# Side-chain changes in a minibinder against streptococcal phosphoglucomutase

The chosen site on *Streptococcus* phosphoglucomutase (alpha-D-glucose-1,6-bisphosphate-dependent) posed a problem of mixed chemistry. Largely aliphatic helices lay beside strands on which aromatic and charged side chains were interspersed, and a 70-residue helical minibinder had to accommodate both surfaces. All structures and binding effects described here were computed, not measured.

Target sequence: MLGFEESFGYLIKPFVRDKDAIQAVLIVAEIAAYYRSRGMTLADGIEEIYKQYGYFAEKTISVTLSGVDGAAEIKKIMDKFRGNAPKQFNKTDIAKTEDFLEQTATTADGVEKLTTPPSNVLKYILADDSWFAVRPSGTEPKIKFYIATVGSSEADAKEKIANIEAEINAFVG

Starting binder sequence: DPSDLFEFEDEEEFYLFLKFVFYFARFNGIDFKAVLEELEGYFTPEQRKIFEKYAPEFDGLIELYDLYRR

Each candidate was compared with the parent sequence, the best design up to that point. Changes were always made in the binder.

## 1. Candidate L64->I

L64, in binder helix 4, packed against target E58, W131, Y146 and A148. The L64->I variant was predicted to bind far worse. Isoleucine kept target W131 and Y146 but exchanged E58 and A148 for K123 and A133, while binder L67 lost its backbone hydrogen bond to target K123. Branching next to the backbone may have shifted the helix along the strands.

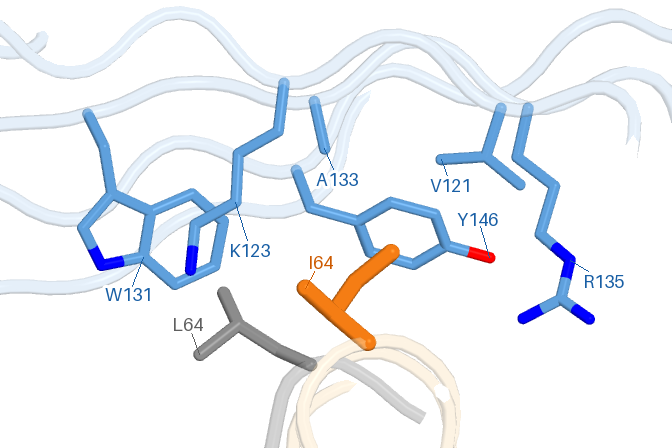
L64->I near target W131, A133 and Y146, with the old binder laid onto the new pose (old side chain gray, new orange, target blue). Here and below, any dashes link polar atoms that lie close in one sampled model; a bond that most other predictions lack is treated as absent in the text.

## 2. Candidate F22->K/R26->M

In binder helix 2, F22 rested on target E58 and R26 on target F56. When both changes were applied, predicted binding weakened greatly. No reliable pose emerged, so neither the cause nor the responsible change could be identified.

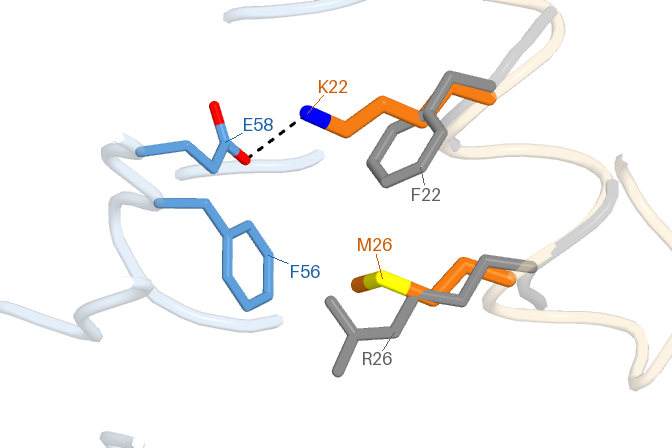
F22->K/R26->M with target F56 and E58.

## 3. Candidate F22->N/L67->F

Binder F22 lay against target E58; L67, in helix 4, packed on target W131 and Y146, its backbone bonded to K123. Modelled engagement of the target was greatly reduced. Asparagine only grazed E58, and phenylalanine lay instead against target S119, V121 and R135. The ring may have been too bulky for the leucine's place, although either change could have contributed.

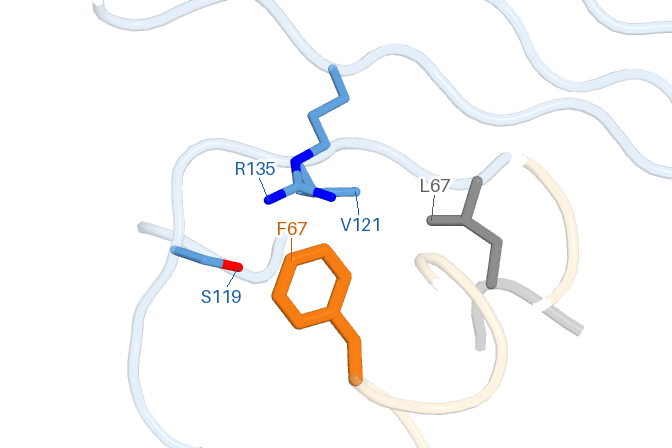
L67->F near target S119, V121 and R135, with the old binder laid onto the new pose.

## 4. Candidate Y68->Q

Y68, late in binder helix 4, covered target W131 and A148. Introduced alone, Y68->Q impaired predicted binding. Glutamine gave up both contacts and hydrogen-bonded to target K123, which in this sequence apparently did not repay the lost packing.

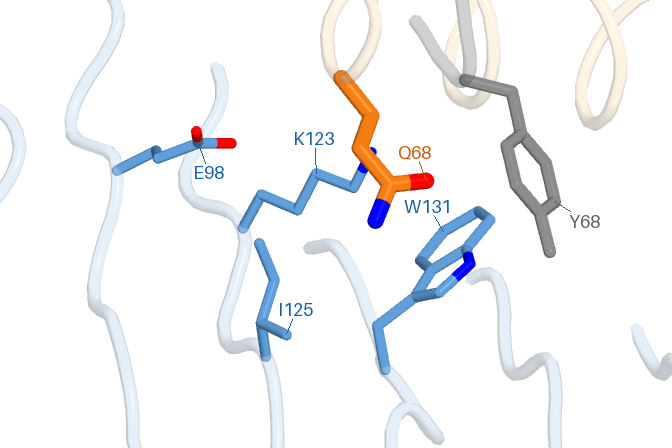
Y68->Q near target K123 and W131, with the old binder laid onto the new pose.

## 5. Candidate L61->I

L61, in binder helix 4, packed against target E58. With L61->I, the modelled association deteriorated. Isoleucine made no lasting target contact, and the salt bridge from binder K19 to E58 disappeared. Leucine's shape probably suited this spot better, since the two isomers are similarly hydrophobic.

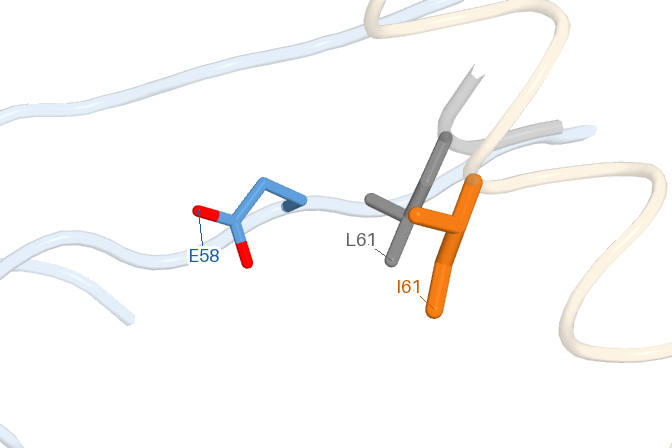
L61->I with target E58.

## 6. Candidate E63->D

E63, in binder helix 4, formed a salt bridge with target K144 and both packed on and hydrogen-bonded to Y146. Predicted affinity decreased with E63->D. Aspartate retained these interactions and added a backbone hydrogen bond to target R135, but binder K19 and L64 lost target E58, and binder R26 lost target F56. The shorter acid may have held its partners at its neighbours' expense.

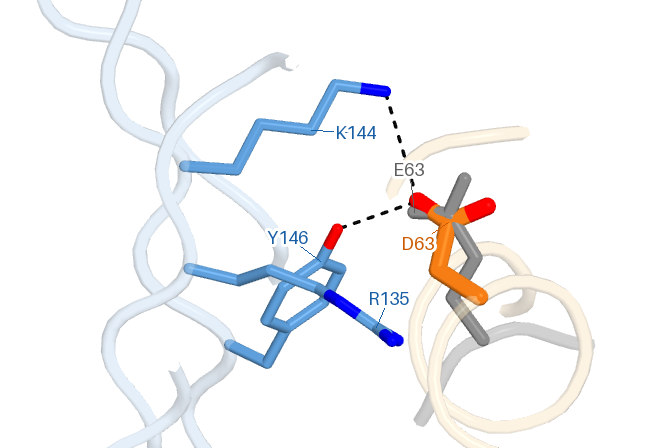
E63->D among target R135, K144 and Y146.

## 7. Candidate V21->T

V21, in binder helix 2, only brushed target V28. The V21->T variant was predicted to bind better and became the parent sequence. Threonine touched V28 just as lightly, while binder K19 gained packing on target I46. These small differences did not clearly explain the improvement.

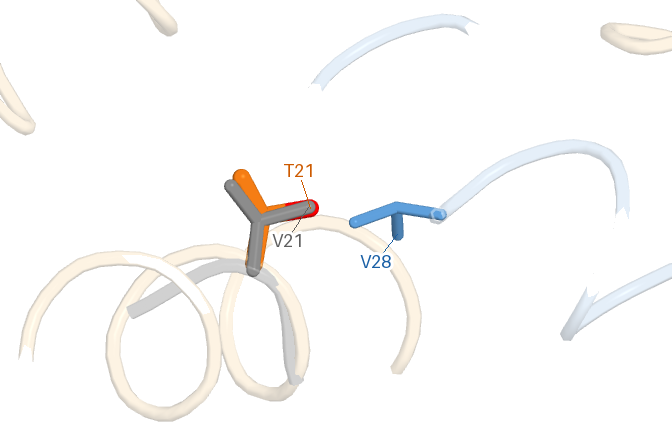
V21->T beside target V28.

## 8. Candidate D66->L

D66, in binder helix 4, formed a salt bridge with target R135. When D66->L was applied, computed binding weakened. Leucine found no stable partner, and binder L67 and Y68 lost target A133 and A148, respectively. Removing an acid beside the arginine may have loosened this end of the helix.

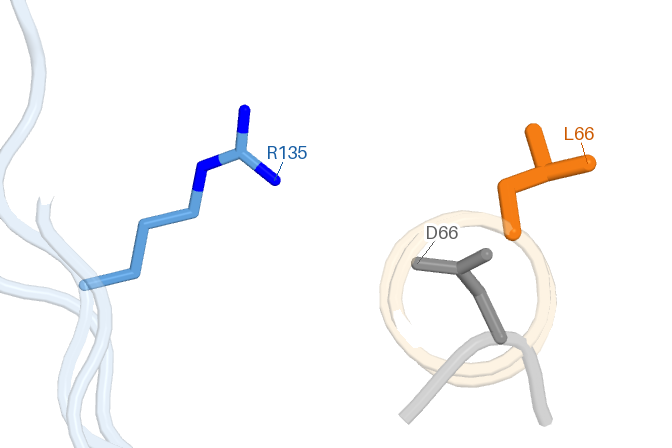
D66->L with target R135.

## 9. Candidate F24->N

F24, in binder helix 2, nestled among target F8, L11, A24, I27, V28 and I31. The predicted effect of F24->N was a large loss of engagement. Asparagine reached only V28, probably leaving a nonpolar pocket underfilled and its own amide poorly satisfied.

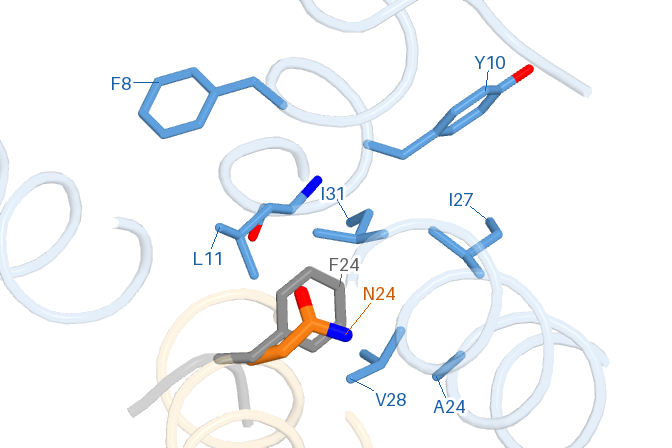
F24->N amid target F8, L11, A24, I27, V28 and I31.

## 10. Candidate E13->I/E38->I

E13, in binder helix 2, paired with target R36, while E38, in helix 3, lay on target I22 and V25. Together the changes severely impaired predicted binding. Binder I38 kept those contacts and added target A21, but I13 merely skimmed target L42. Both the salt bridge and binder E7's backbone bond to R36 vanished, a plausible cause, though neither change was tested alone.

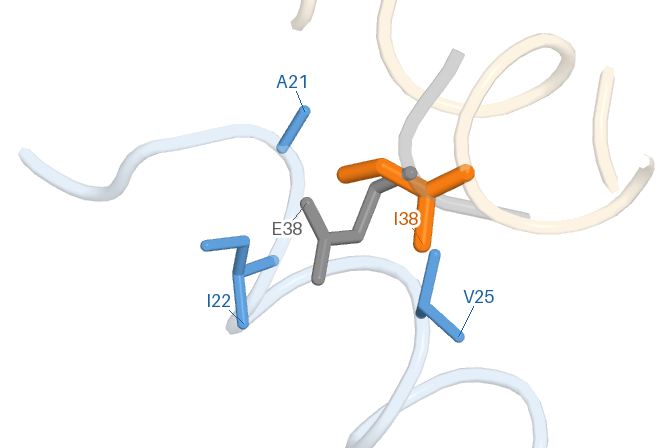
E38->I beside target A21, I22 and V25.

## 11. Candidate F27->L/D31->E

F27, in binder helix 2, packed on target I49, Y53 and F56, and loop residue D31 paired with target R17. With both changes, the modelled association seemed to hold, and the parent sequence was retained. Leucine kept I49 and Y53, whereas glutamate made no consistent contact. A smaller hydrophobe apparently sufficed, and the R17 bridge seemed dispensable.

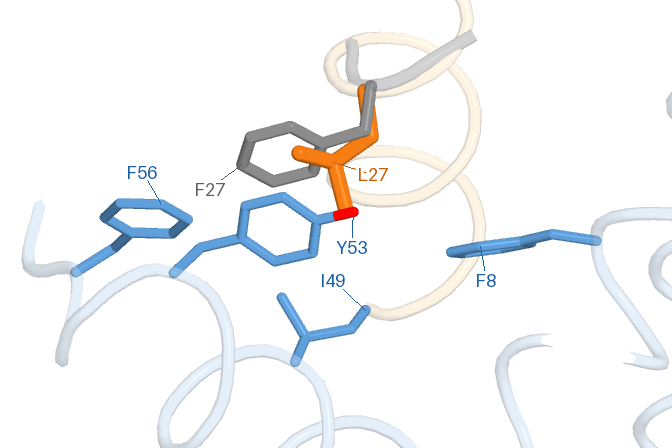
F27->L near target I49, Y53 and F56.

## 12. Candidate F6->L/F20->R

F6, in binder helix 1, touched target V25 and A29; F20, in helix 2, lay among target V28, I31, L42, G45, I46 and I49. Predicted affinity fell far below that of the parent sequence. The binder could not be placed with confidence. Burying arginine in so nonpolar a pocket was the likelier problem, but F6->L could not be excluded.

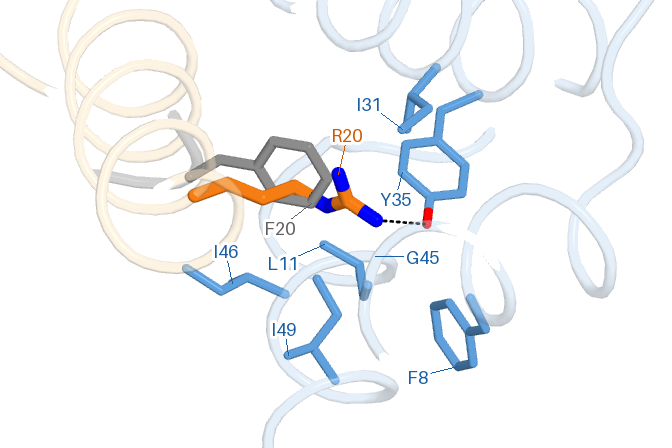
F20->R with target I31, G45, I46 and I49.

## 13. Candidate F17->Y

F17, in binder helix 2, packed on target V28, A29, A32 and L42. The F17->Y variant was predicted to bind about equally and was not adopted. Tyrosine lost A32 but hydrogen-bonded to the backbone of target V25, which perhaps paid for accommodating its hydroxyl. Binder D66 also lost its bridge to target R135, suggesting that this pair was not essential by itself.

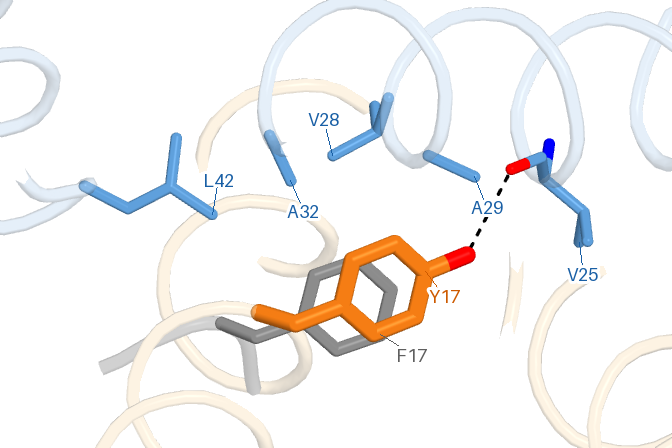
F17->Y among target V25, V28, A29, A32 and L42.

## 14. Candidate D1->R/L64->M

The binder's terminal D1 had no regular partner, while L64 packed on target E58, W131, Y146 and A148. When both changes were applied, predicted binding remained similar, and the parent sequence stood. Arginine likewise stayed clear of the target, and methionine kept all but A148. Its flexible, unbranched chain probably followed leucine's path more readily than isoleucine had.

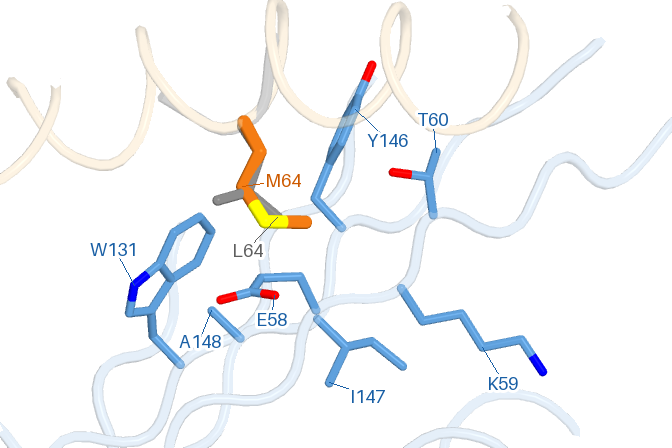
L64->M near target E58, W131, Y146 and A148.

## 15. Candidate F27->E/L61->H

Binder F27 contacted target I49, Y53 and F56, and binder L61 contacted target E58. Computed engagement was sharply reduced. No dependable pose was obtained. A carboxylate probably suited the hydrophobic patch poorly where leucine had been tolerated, but position 61 had also proved sensitive, so both changes remained suspect.

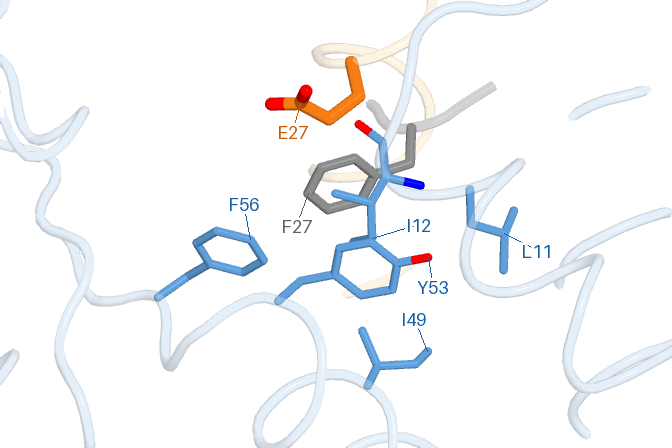
F27->E with target I49, Y53 and F56.

## 16. Candidate Y68->Q/R70->Q

Binder Y68 covered target W131 and A148. The terminal R70 packed on target F100 and hydrogen-bonded to S119, but sat close to the like charge of R135. Introduced together, the changes improved predicted binding, and this candidate became the parent sequence.

Binder Q70 kept target F100, while Q68 packed on target W131 and bonded through its backbone to K123. Binder E63 gained a salt bridge with target R135, and binder Y65 a hydrogen bond to target E58. Because Y68->Q had been unfavorable alone in an earlier parent, relief of repulsion at position 70 was a plausible explanation, although R70->Q was never isolated.

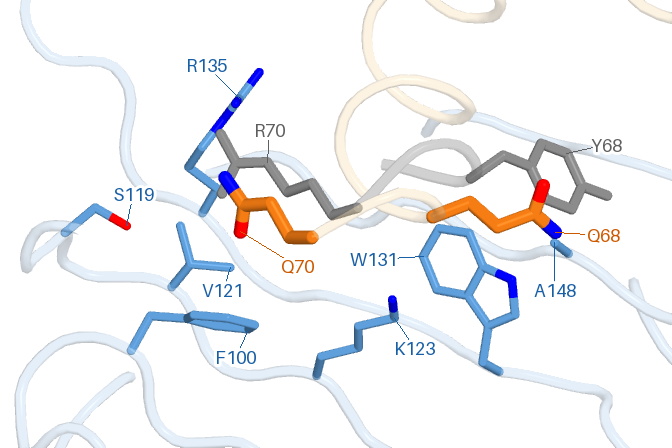
Y68->Q/R70->Q near target F100, K123, W131 and R135.

## 17. Candidate F20->L/G60->D

Binder F20 filled the pocket lined by target F8, V28, I31, L42, G45, I46 and I49; G60, in helix 4, scarcely reached target T60 and Y146. With both changes, the modelled association held roughly level, and the parent sequence was kept. Leucine retained only V28, I46 and I49, while aspartate packed on T60 and paired with target K144. The new salt bridge may have offset the thinner packing.

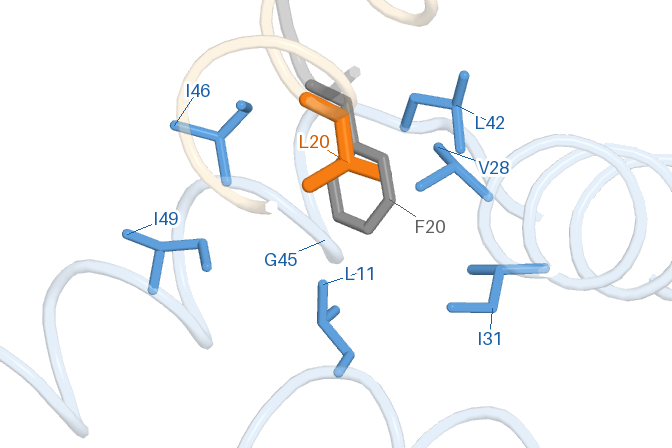
F20->L amid target V28, I31, L42, I46 and I49.

## 18. Candidate A34->P/Q68->Y

A34, in binder helix 3, lightly touched target A21, and binder Q68 engaged target K123 and W131. Predicted affinity decreased relative to the parent sequence. Proline remained peripheral, and tyrosine kept W131 but lost the K123 bond. The links from binder E63 to target R135 and from binder Y65 to target E58 also disappeared. Glutamine may therefore have been preferable alongside Q70, although proline could also have disturbed its helix.

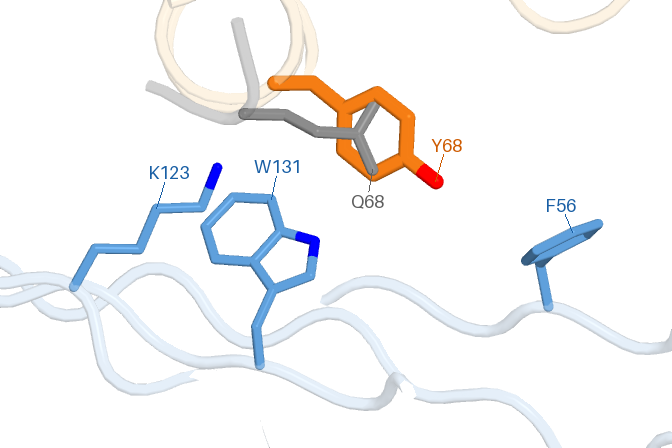
Q68->Y near target K123 and W131.

## The resulting design and the preferences of the site

The best design was candidate 16, carrying V21->T/Y68->Q/R70->Q. It was predicted to bind far better than the starting binder, with a confidently modelled interface.

Final binder sequence: DPSDLFEFEDEEEFYLFLKFTFYFARFNGIDFKAVLEELEGYFTPEQRKIFEKYAPEFDGLIELYDLQRQ

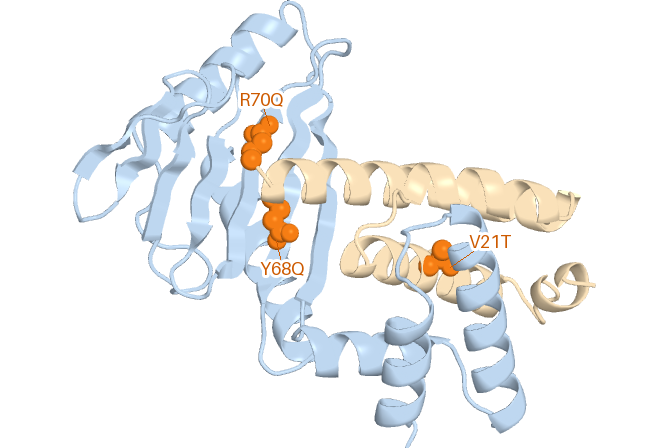
The whole final complex, with the target pale blue, the binder pale orange and side chains that differ from the start as orange spheres.

On the target's helices, the predictions favored hydrophobic side chains at binder positions 17, 20, 24 and 27, covering the surface from target A24 and V28 to I49 and Y53. They tolerated tyrosine at 17 and, within paired changes, leucine at 20 or 27. They disfavored asparagine at 24 and the candidates that placed a charge at 20 or 27. Threonine was preferred to valine at binder position 21.

On the strands, the predictions favored leucine over isoleucine at binder positions 61 and 64, with methionine tolerated at 64, and supported keeping L67 against target W131 and Y146. Around target K144 and R135 they favored acids, specifically binder E63 and D66, and a tail with glutamine at both 68 and 70. The changes to avoid, on these predictions, were those that put polar groups deep in the nonpolar pockets, added branching next to the backbone at 61 or 64, or replaced salt-bridging acids with hydrophobes.